The target is an ArsR family transcriptional regulator from Thermococcus, possibly just one domain of it. Its sequence: MKSIRVMKALEDGPKTIEEIAETTKLPKMEVRRYLLRFLEQGKIESYQKDGKLFWKIREKDEAEEEFKYI

The starting design was a helical minibinder of 80 residues: MSLLEEEFSIAFEAAKNEKEQKEAAEKMIKKLAESVKKEGKISEADKRKLKTFLQVIFMLGGIDDAEAYDEAFEELLKSQ

In silico complex, binder last:
């Protein structure tokens, strides 16, 4: 399933949308849709590094109650 | 804020291609700017929510450049 491919790409570490699309062989449009859904589900978060926006899987221990966060 | 978030999600989910995703993001950025301009003062908690929402909009519009996002955020807050 395509959504699982996107999640697995992030399991290797934080990535930009370009890197996720390259790793998964998915169009960026589809990657953006899956990222929005994961973000709404509280499964991922974003941060800035070296002038780029990265996506990563949220650490479960720090946010025991935070599954509702975008 | 919550009404705008729902409006954006609906428009973005309806987009059929990258161009429509970008148009949904650009339209929402414009509406957000108008909303902030009308708001007198924004709490620090609301600024954090606004920053997060703006980041999501930029990313989904195909703008992955954090510098461009930071500039847009600062510009948006200058109306305060």
């Amino acid at each position: 399933m395509k959504s699982i491919r996107v999640m697995k790409a992030l399991e290797d570490g934080p990535k930009t949308i370009e890197e996720i699309a390259e790793t998964t062989k998915l169009p960026k449009m589809e990657v953006r849709r899956y990222l929005l859904r994961f973000l709404e589900q509280g499964k991922i978060e974003s941060y800035q590094k070296d002038g780029k926006l990265f996506w990563k899987i949220r650490e479960k221990d720090e946010a025991e109650e935070e599954f509702k966060y975008i | 804020m919550s009404l705008l978030e729902e409006e954006f999600s609906i428009a973005f989910e309806a987009a059929k291609n990258e161009k429509e995703q970008k148009e949904a993001a650009e339209k929402m950025i414009k509406k957000l700017a108008e909303s902030v301009k009308k708001e007198g003062k924004i709490s620090e908690a609301d600024k954090r929510k606004l920053k997060t929402f703006l980041q999501v909009i930029f990313m989904l519009g195909g703008i992955d450049d954090a510098e461009a996002y930071d500039e847009a955020f600062e510009e948006l807050l200058k109306s305060q």

The site on the target spans a helical face (M29, R32, R33, L36, R37, E40), neighboring strands (S46, Q48, L53, W55) and the C-terminal tail (F67 to I70). All structures and outcomes here were computed, and none has experimental support. Each candidate was made from the best design so far, the baseline, and compared with it.

## Candidate 1: F12T

F12T, in binder helix 1, was predicted to bind more loosely than the baseline. It traded an aromatic ring for a small polar side chain, but neither design could be placed reliably on the target, so no contact explained the drop.

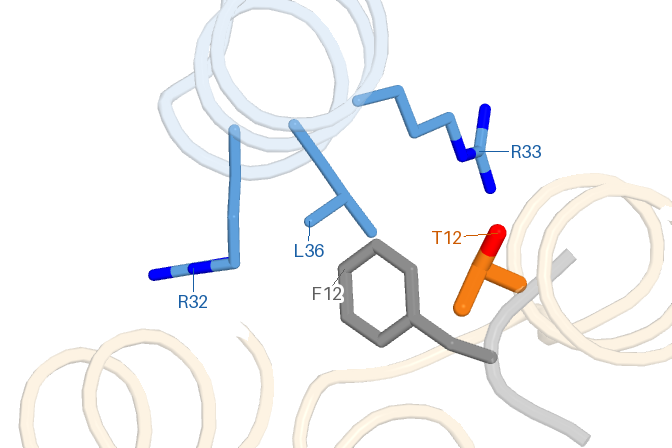
F12T near target R32, R33 and L36, with the old side chain gray, the new one orange and target residues blue. Only one of the repeated predictions is pictured each time, with dashes for its possible hydrogen bonds; a bond that most other predictions lack is treated as absent in the text.

## Candidate 2: F12A

With F12A on the binder, predicted affinity decreased. Again there was no dependable pose. Two smaller residues had now fared worse here, suggesting that the ring's bulk was useful.

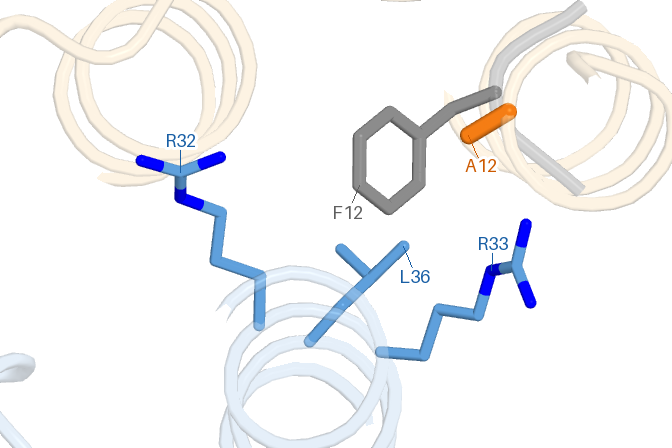
F12A beside target R32, R33 and L36.

## Candidate 3: Q55A

The modeled complex suggested that Q55A, in helix 3, left binding about unchanged. Alanine grazed target L53, whereas the baseline had no trustworthy contacts to compare. A methyl group offers little surface to bury, and the replacement was not kept.

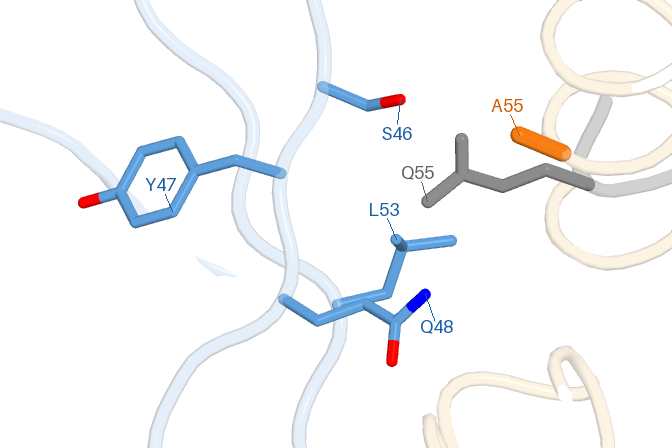
Q55A with target S46, Y47, Q48 and L53.

## Candidate 4: E13D, M59V, D65G

Together, E13D, M59V and D65G gave a looser predicted binder. They shortened an acid in helix 1, put a β-branched residue in helix 3 and added glycine to helix 4. All three tend to lower helix propensity, but without a reliable pose on either side, the cause stayed open.

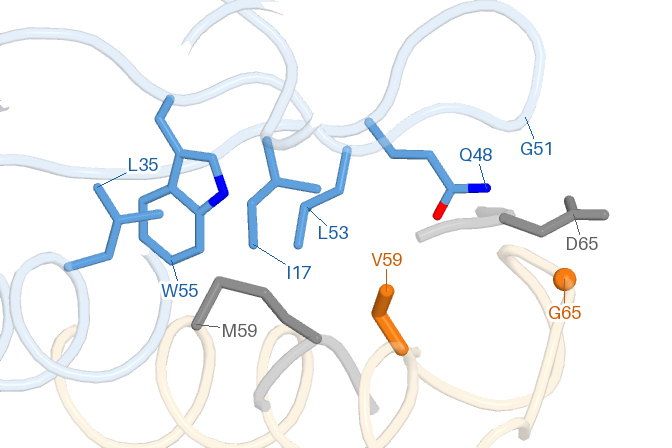
M59V and D65G with target I17, L35, Q48, G51, L53 and W55.

## Candidate 5: E18K, L60A, D70N

For the variant with E18K, L60A and D70N, computed affinity fell. It reversed a charge in helix 2, trimmed a leucine in helix 3 and neutralized an acid in helix 4. Neither complex was well enough defined to assign blame, and the starting design remained the baseline.

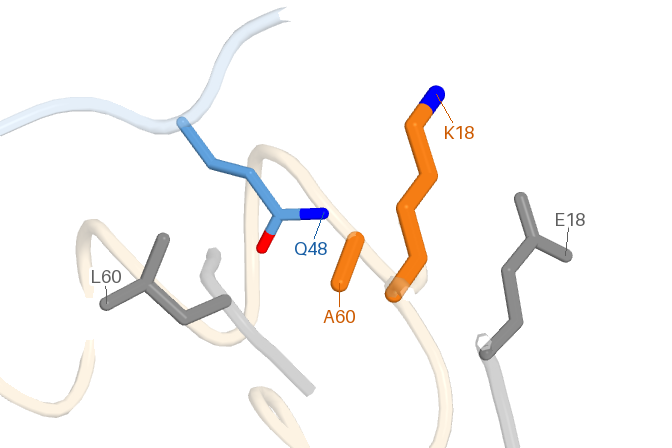
E18K and L60A with target Q48, the old binder overlaid on the new pose.

## Candidate 6: M1Q, E67K, D70E

Modeling suggested that M1Q, E67K and D70E tightened binding, and this became the baseline. The binder now had a credible pose, yet neither Q1 at its N-terminus nor K67 and E70 in helix 4 touched the target consistently. The benefit may have been indirect, and no single replacement could be credited.

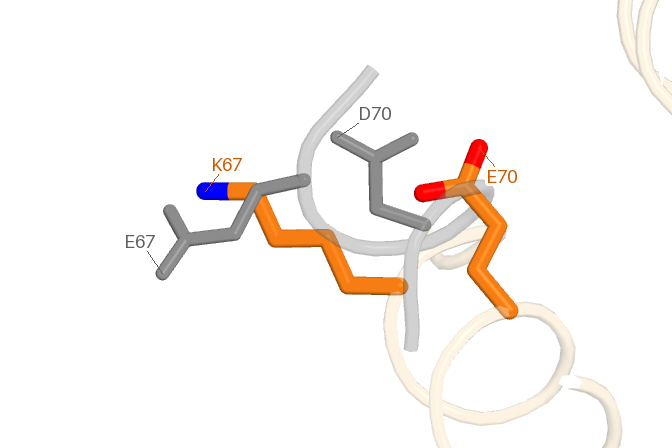
D70E and E67K, the old binder overlaid on the new pose, with no target residue near enough to draw.

## Candidate 7: A15E, E18W, M59L

A15E, E18W and M59L came out far looser than the baseline in the prediction. Previously, the backbone of binder loop residue A15 had hydrogen-bonded to target R33, while binder E18 had rested on M29 and formed a salt bridge with R32. Binder M59 had touched L53 and bonded to R32 through its backbone. The variant had no reliable pose, and the three effects could not be separated.

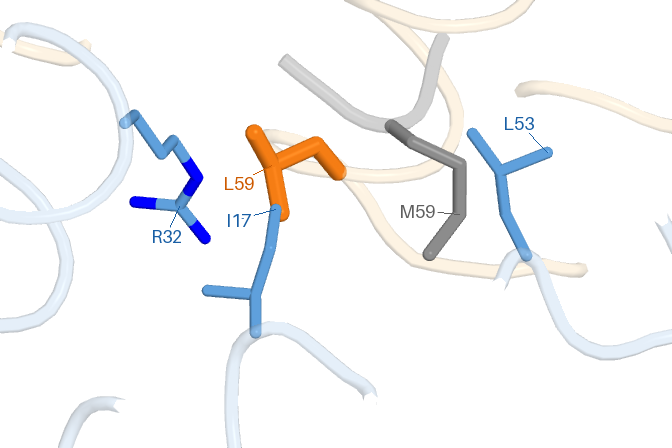
M59L with target I17, R32 and L53, the variant overlaid on the earlier pose.

## Candidate 8: F12T

When F12T was tried on the updated baseline, predicted affinity decreased sharply. This time the binder's ring could be seen lying against target R32 and L36, while threonine left the placement uncertain. A phenyl ring can cover both a leucine and the aliphatic stem of an arginine, a span that threonine and alanine were probably too short for.

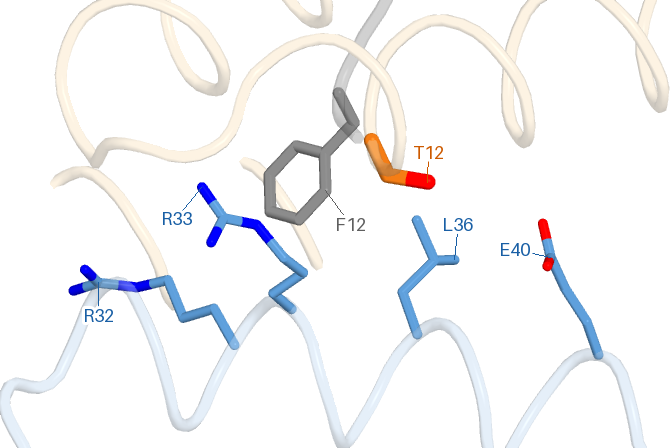
F12T with target R32, R33, L36 and E40, the variant overlaid on the earlier pose.

## Candidate 9: Q21E, M28G, I29V

The model indicated that Q21E, M28G and I29V, all in helix 2, greatly loosened binding. Binder Q21 had hydrogen-bonded to the backbone of target M29 and leaned on M29 and R32; binder M28 and I29 had made no lasting target contact. The pose became unreliable, perhaps because glutamate lacks the amide's donor group, or because the two smaller residues weakened the binder's fold.

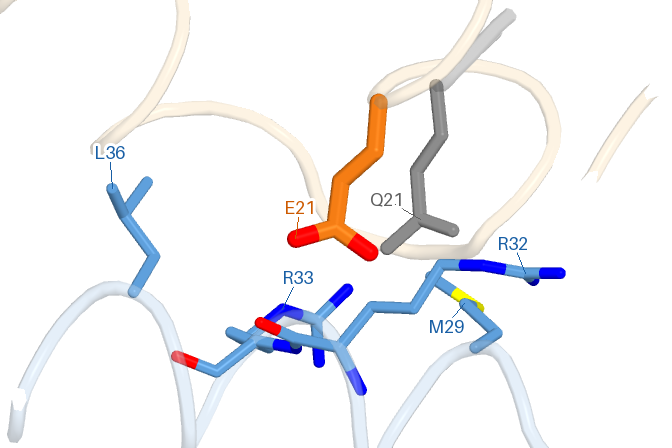
Q21E with target M29, R32, R33 and L36, the variant overlaid on the earlier pose.

## Candidate 10: M59L

M59L alone was flagged as probably looser in the modeled complex. The methionine's contacts with target L53 and R32 gave way to an undefined pose. Leucine is also hydrophobic, so the likely issue was shape, since methionine is longer, unbranched and more adaptable.

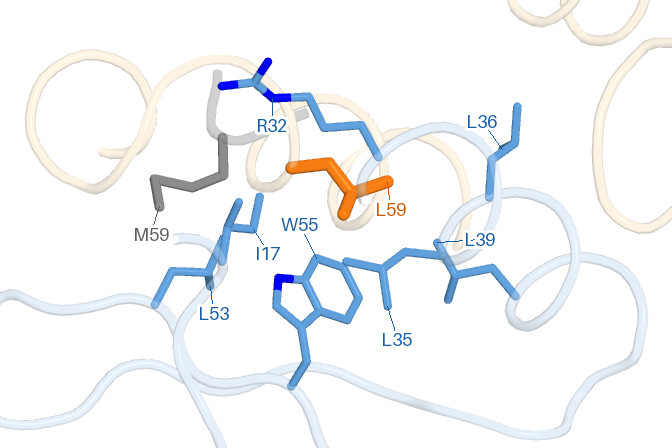
M59L among target I17, R32, L36, L53 and W55.

## Candidate 11: E13L

With E13L in helix 1, expected affinity dropped below the baseline. Binder E13 had formed a salt bridge with target R37, which leucine cannot do, and the variant found no convincing placement. That pointed to a preference for an acid opposite this arginine.

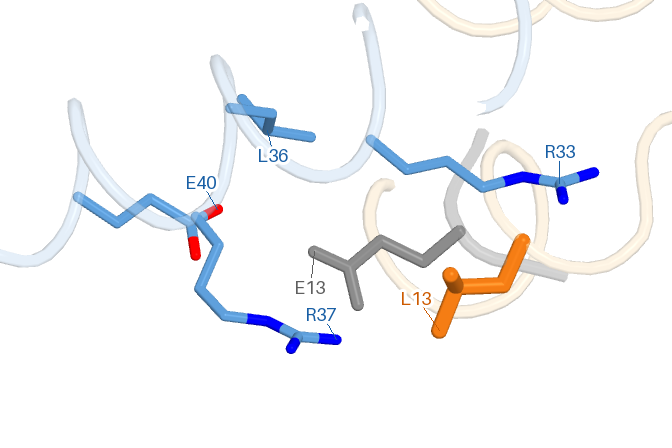
E13L near target R33, L36, R37 and E40.

## Candidate 12: Q21M

The modeled complex suggested that Q21M loosened binding by a large margin. Methionine is close to glutamine in size but cannot reproduce its hydrogen bond to the backbone of target M29, and no dependable pose remained. The amide therefore seemed to matter beyond the space it filled.

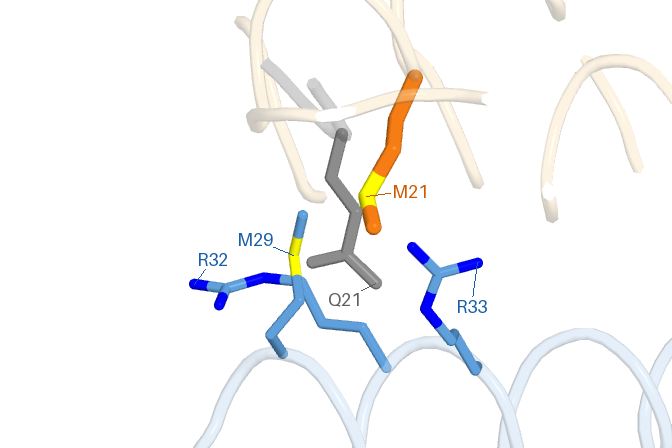
Q21M beside target M29, R32 and R33.

## Candidate 13: Q55L

Q55L was predicted to bind far more tightly and was carried forward. Glutamine had only brushed target Q48 and L53, whereas leucine packed against L53. Since alanine had made little difference on the starting design, the gain plausibly came from added hydrophobic bulk.

The pose also shifted. Binder E18, V56 and F58 gained packing against target R32, L36 and Q48, respectively. In exchange, binder S9 lost its hydrogen bond to E40, M59 its contact with L53, and L60 its backbone bond to R32.

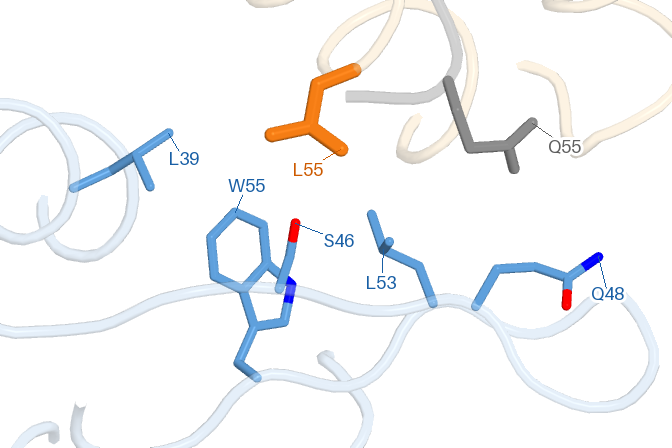
Q55L among target L39, S46, Q48, L53 and W55.

## Candidate 14: Q1H, F12I, M59W

For the binder carrying Q1H, F12I and M59W, computed affinity decreased steeply. Binder Q1 had merely skimmed target E40, but F12 had covered R32, R33 and L36, and M59 had nestled against R32, L36 and W55. The variant could not be placed reliably. Losing the ring at 12 or crowding position 59 could each have been responsible.

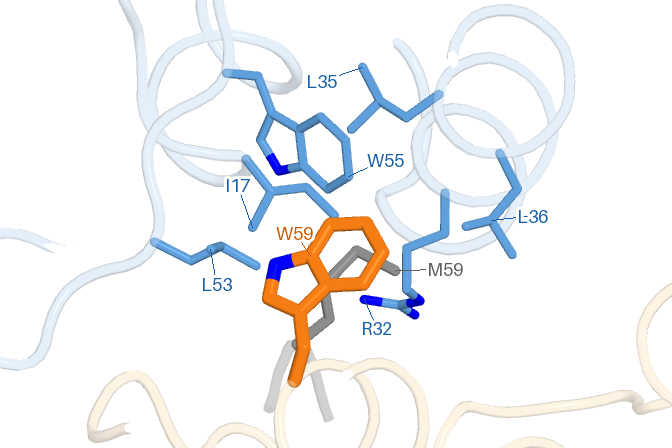
M59W with target I17, R32, L36, L53 and W55, the variant overlaid on the earlier pose.

## Candidate 15: E18P

According to the model, E18P left binding essentially unchanged, and it was not kept. Glutamate's packing and salt bridge with target R32 were exchanged for proline packing against target M29, while binder M59 picked up target I17. Proline is often tolerated near the start of a helix, as here, and the new contacts may have offset the lost charge pair.

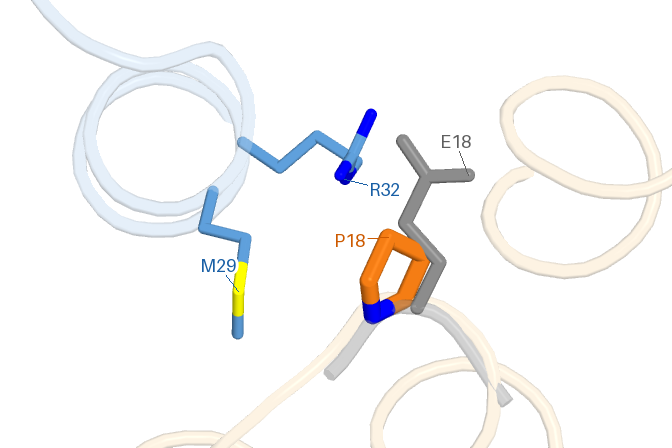
E18P with target M29 and R32, the old binder overlaid on the new pose.

## Candidate 16: A33K, V56A, I63V

A33K, V56A and I63V gave a much tighter predicted binder, which became the baseline. Position 33 in helix 2 had no steady target contact before or after. In helix 3, A56 only grazed target L36, where valine had packed, and in helix 4, V63 kept target G51 but gave up Q48.

The gains appeared elsewhere, as binder K47 and K51 met target F67 and binder L50 met Y69. Smaller side chains may have let helix 3 settle against the target's tail, though none of the replacements was tested alone.

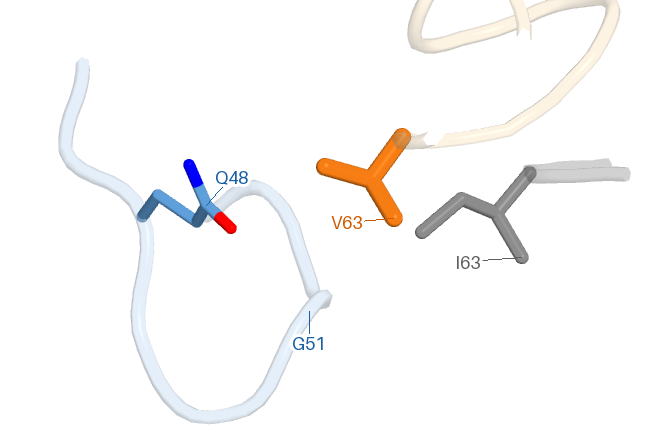
I63V beside target Q48 and G51.

## Candidate 17: L60E

With L60E in helix 3, predicted affinity fell far below the baseline. The leucine had lain against target R32, and glutamate left no credible pose. An acid beside an arginine looks attractive, but this spot probably called for nonpolar packing, and partly burying a carboxylate is costly.

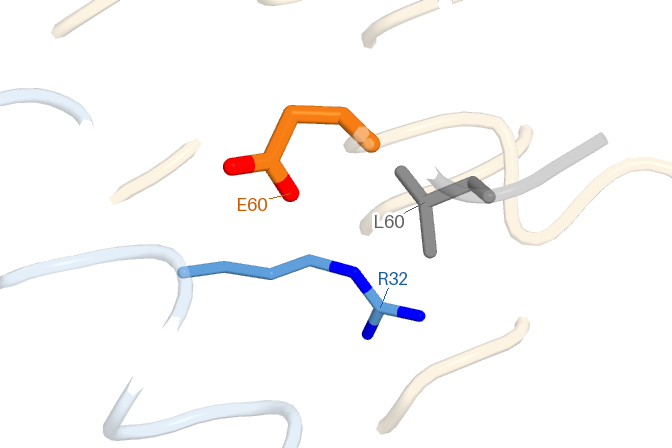
L60E next to target R32.

## Candidate 18: Q21Y, K51L, F58Y

Modeling suggested that Q21Y, K51L and F58Y loosened binding severely. Binder Q21 had hydrogen-bonded to target M29 and R32. In helix 3, K51 had lain along target F67 and Y69, and F58 had contacted Q48, G51, K52, L53 and I70. No reliable pose survived. The lost amide, the branched residue at 51 and the extra hydroxyl at 58 were all plausible causes.

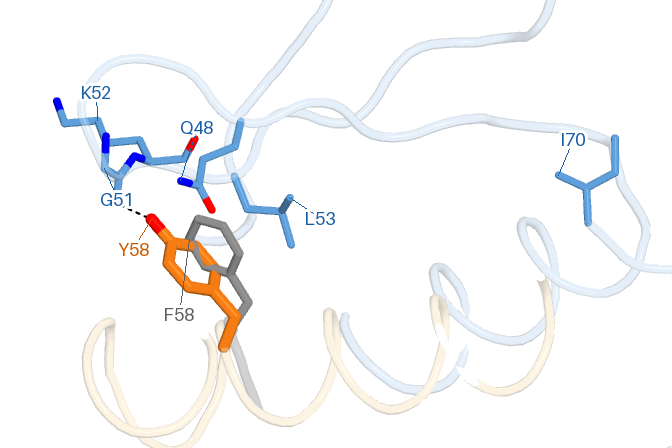
F58Y among target Q48, G51, K52, L53 and I70.

## Candidate 19: Q21M, K47V, L55M

Q21M, K47V and L55M were predicted to make the binder far looser, although it kept a defined pose. Binder M21 touched target M29, R32 and R33 without glutamine's hydrogen bonds, and V47 in helix 3 no longer reached F67 or Y69. Binder M55 retained target L53 and W55 but exchanged S46 and I70 for L36 and L39.

Elsewhere, binder F12 stopped packing against R32 and R33, and E13 against R33. A backbone hydrogen bond from F12 to R33 and new contacts between binder R48 and target E40 apparently did not compensate.

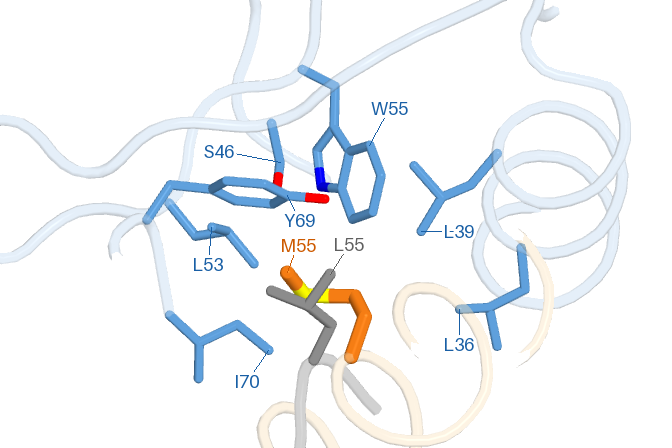
L55M with target L36, L39, S46, L53, W55, Y69 and I70.

## The best design and its lessons

Candidate 16 was the best overall, with a confidently modeled interface and far better predicted binding than the start. It carried M1Q, A33K, Q55L, V56A, I63V, E67K and D70E: QSLLEEEFSIAFEAAKNEKEQKEAAEKMIKKLKESVKKEGKISEADKRKLKTFLLAIFMLGGVDDAKAYEEAFEELLKSQ

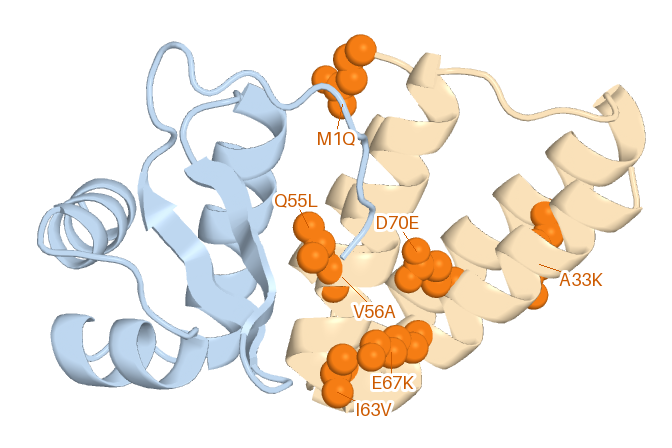
The whole final complex, with the target pale blue, the binder pale orange and side chains that differ from the start as orange spheres.

The predictions favored a hydrophobic center on binder helix 3, with leucine at 55 against target L53 and W55, phenylalanine at 58 over the strands, methionine at 59 against R32, L36 and W55, and leucine at 60 on R32. Binder K47, L50, K51, L54 and E70 extended the interface onto the target's tail. Smaller residues at 56 and 63 were favored too, though only as part of a group.

Along the target's helical face, the predictions favored binder F12 across R32, R33 and L36, an acid at 13 opposite R37, and glutamine at 21 bonding to R32 and the M29 backbone. The salt bridge from binder E18 looked replaceable. The changes to avoid, by these predictions, were shrinking F12, making position 13 or 21 hydrophobic, swapping M59 for a branched residue, and putting an acid at 60 just because an arginine was nearby.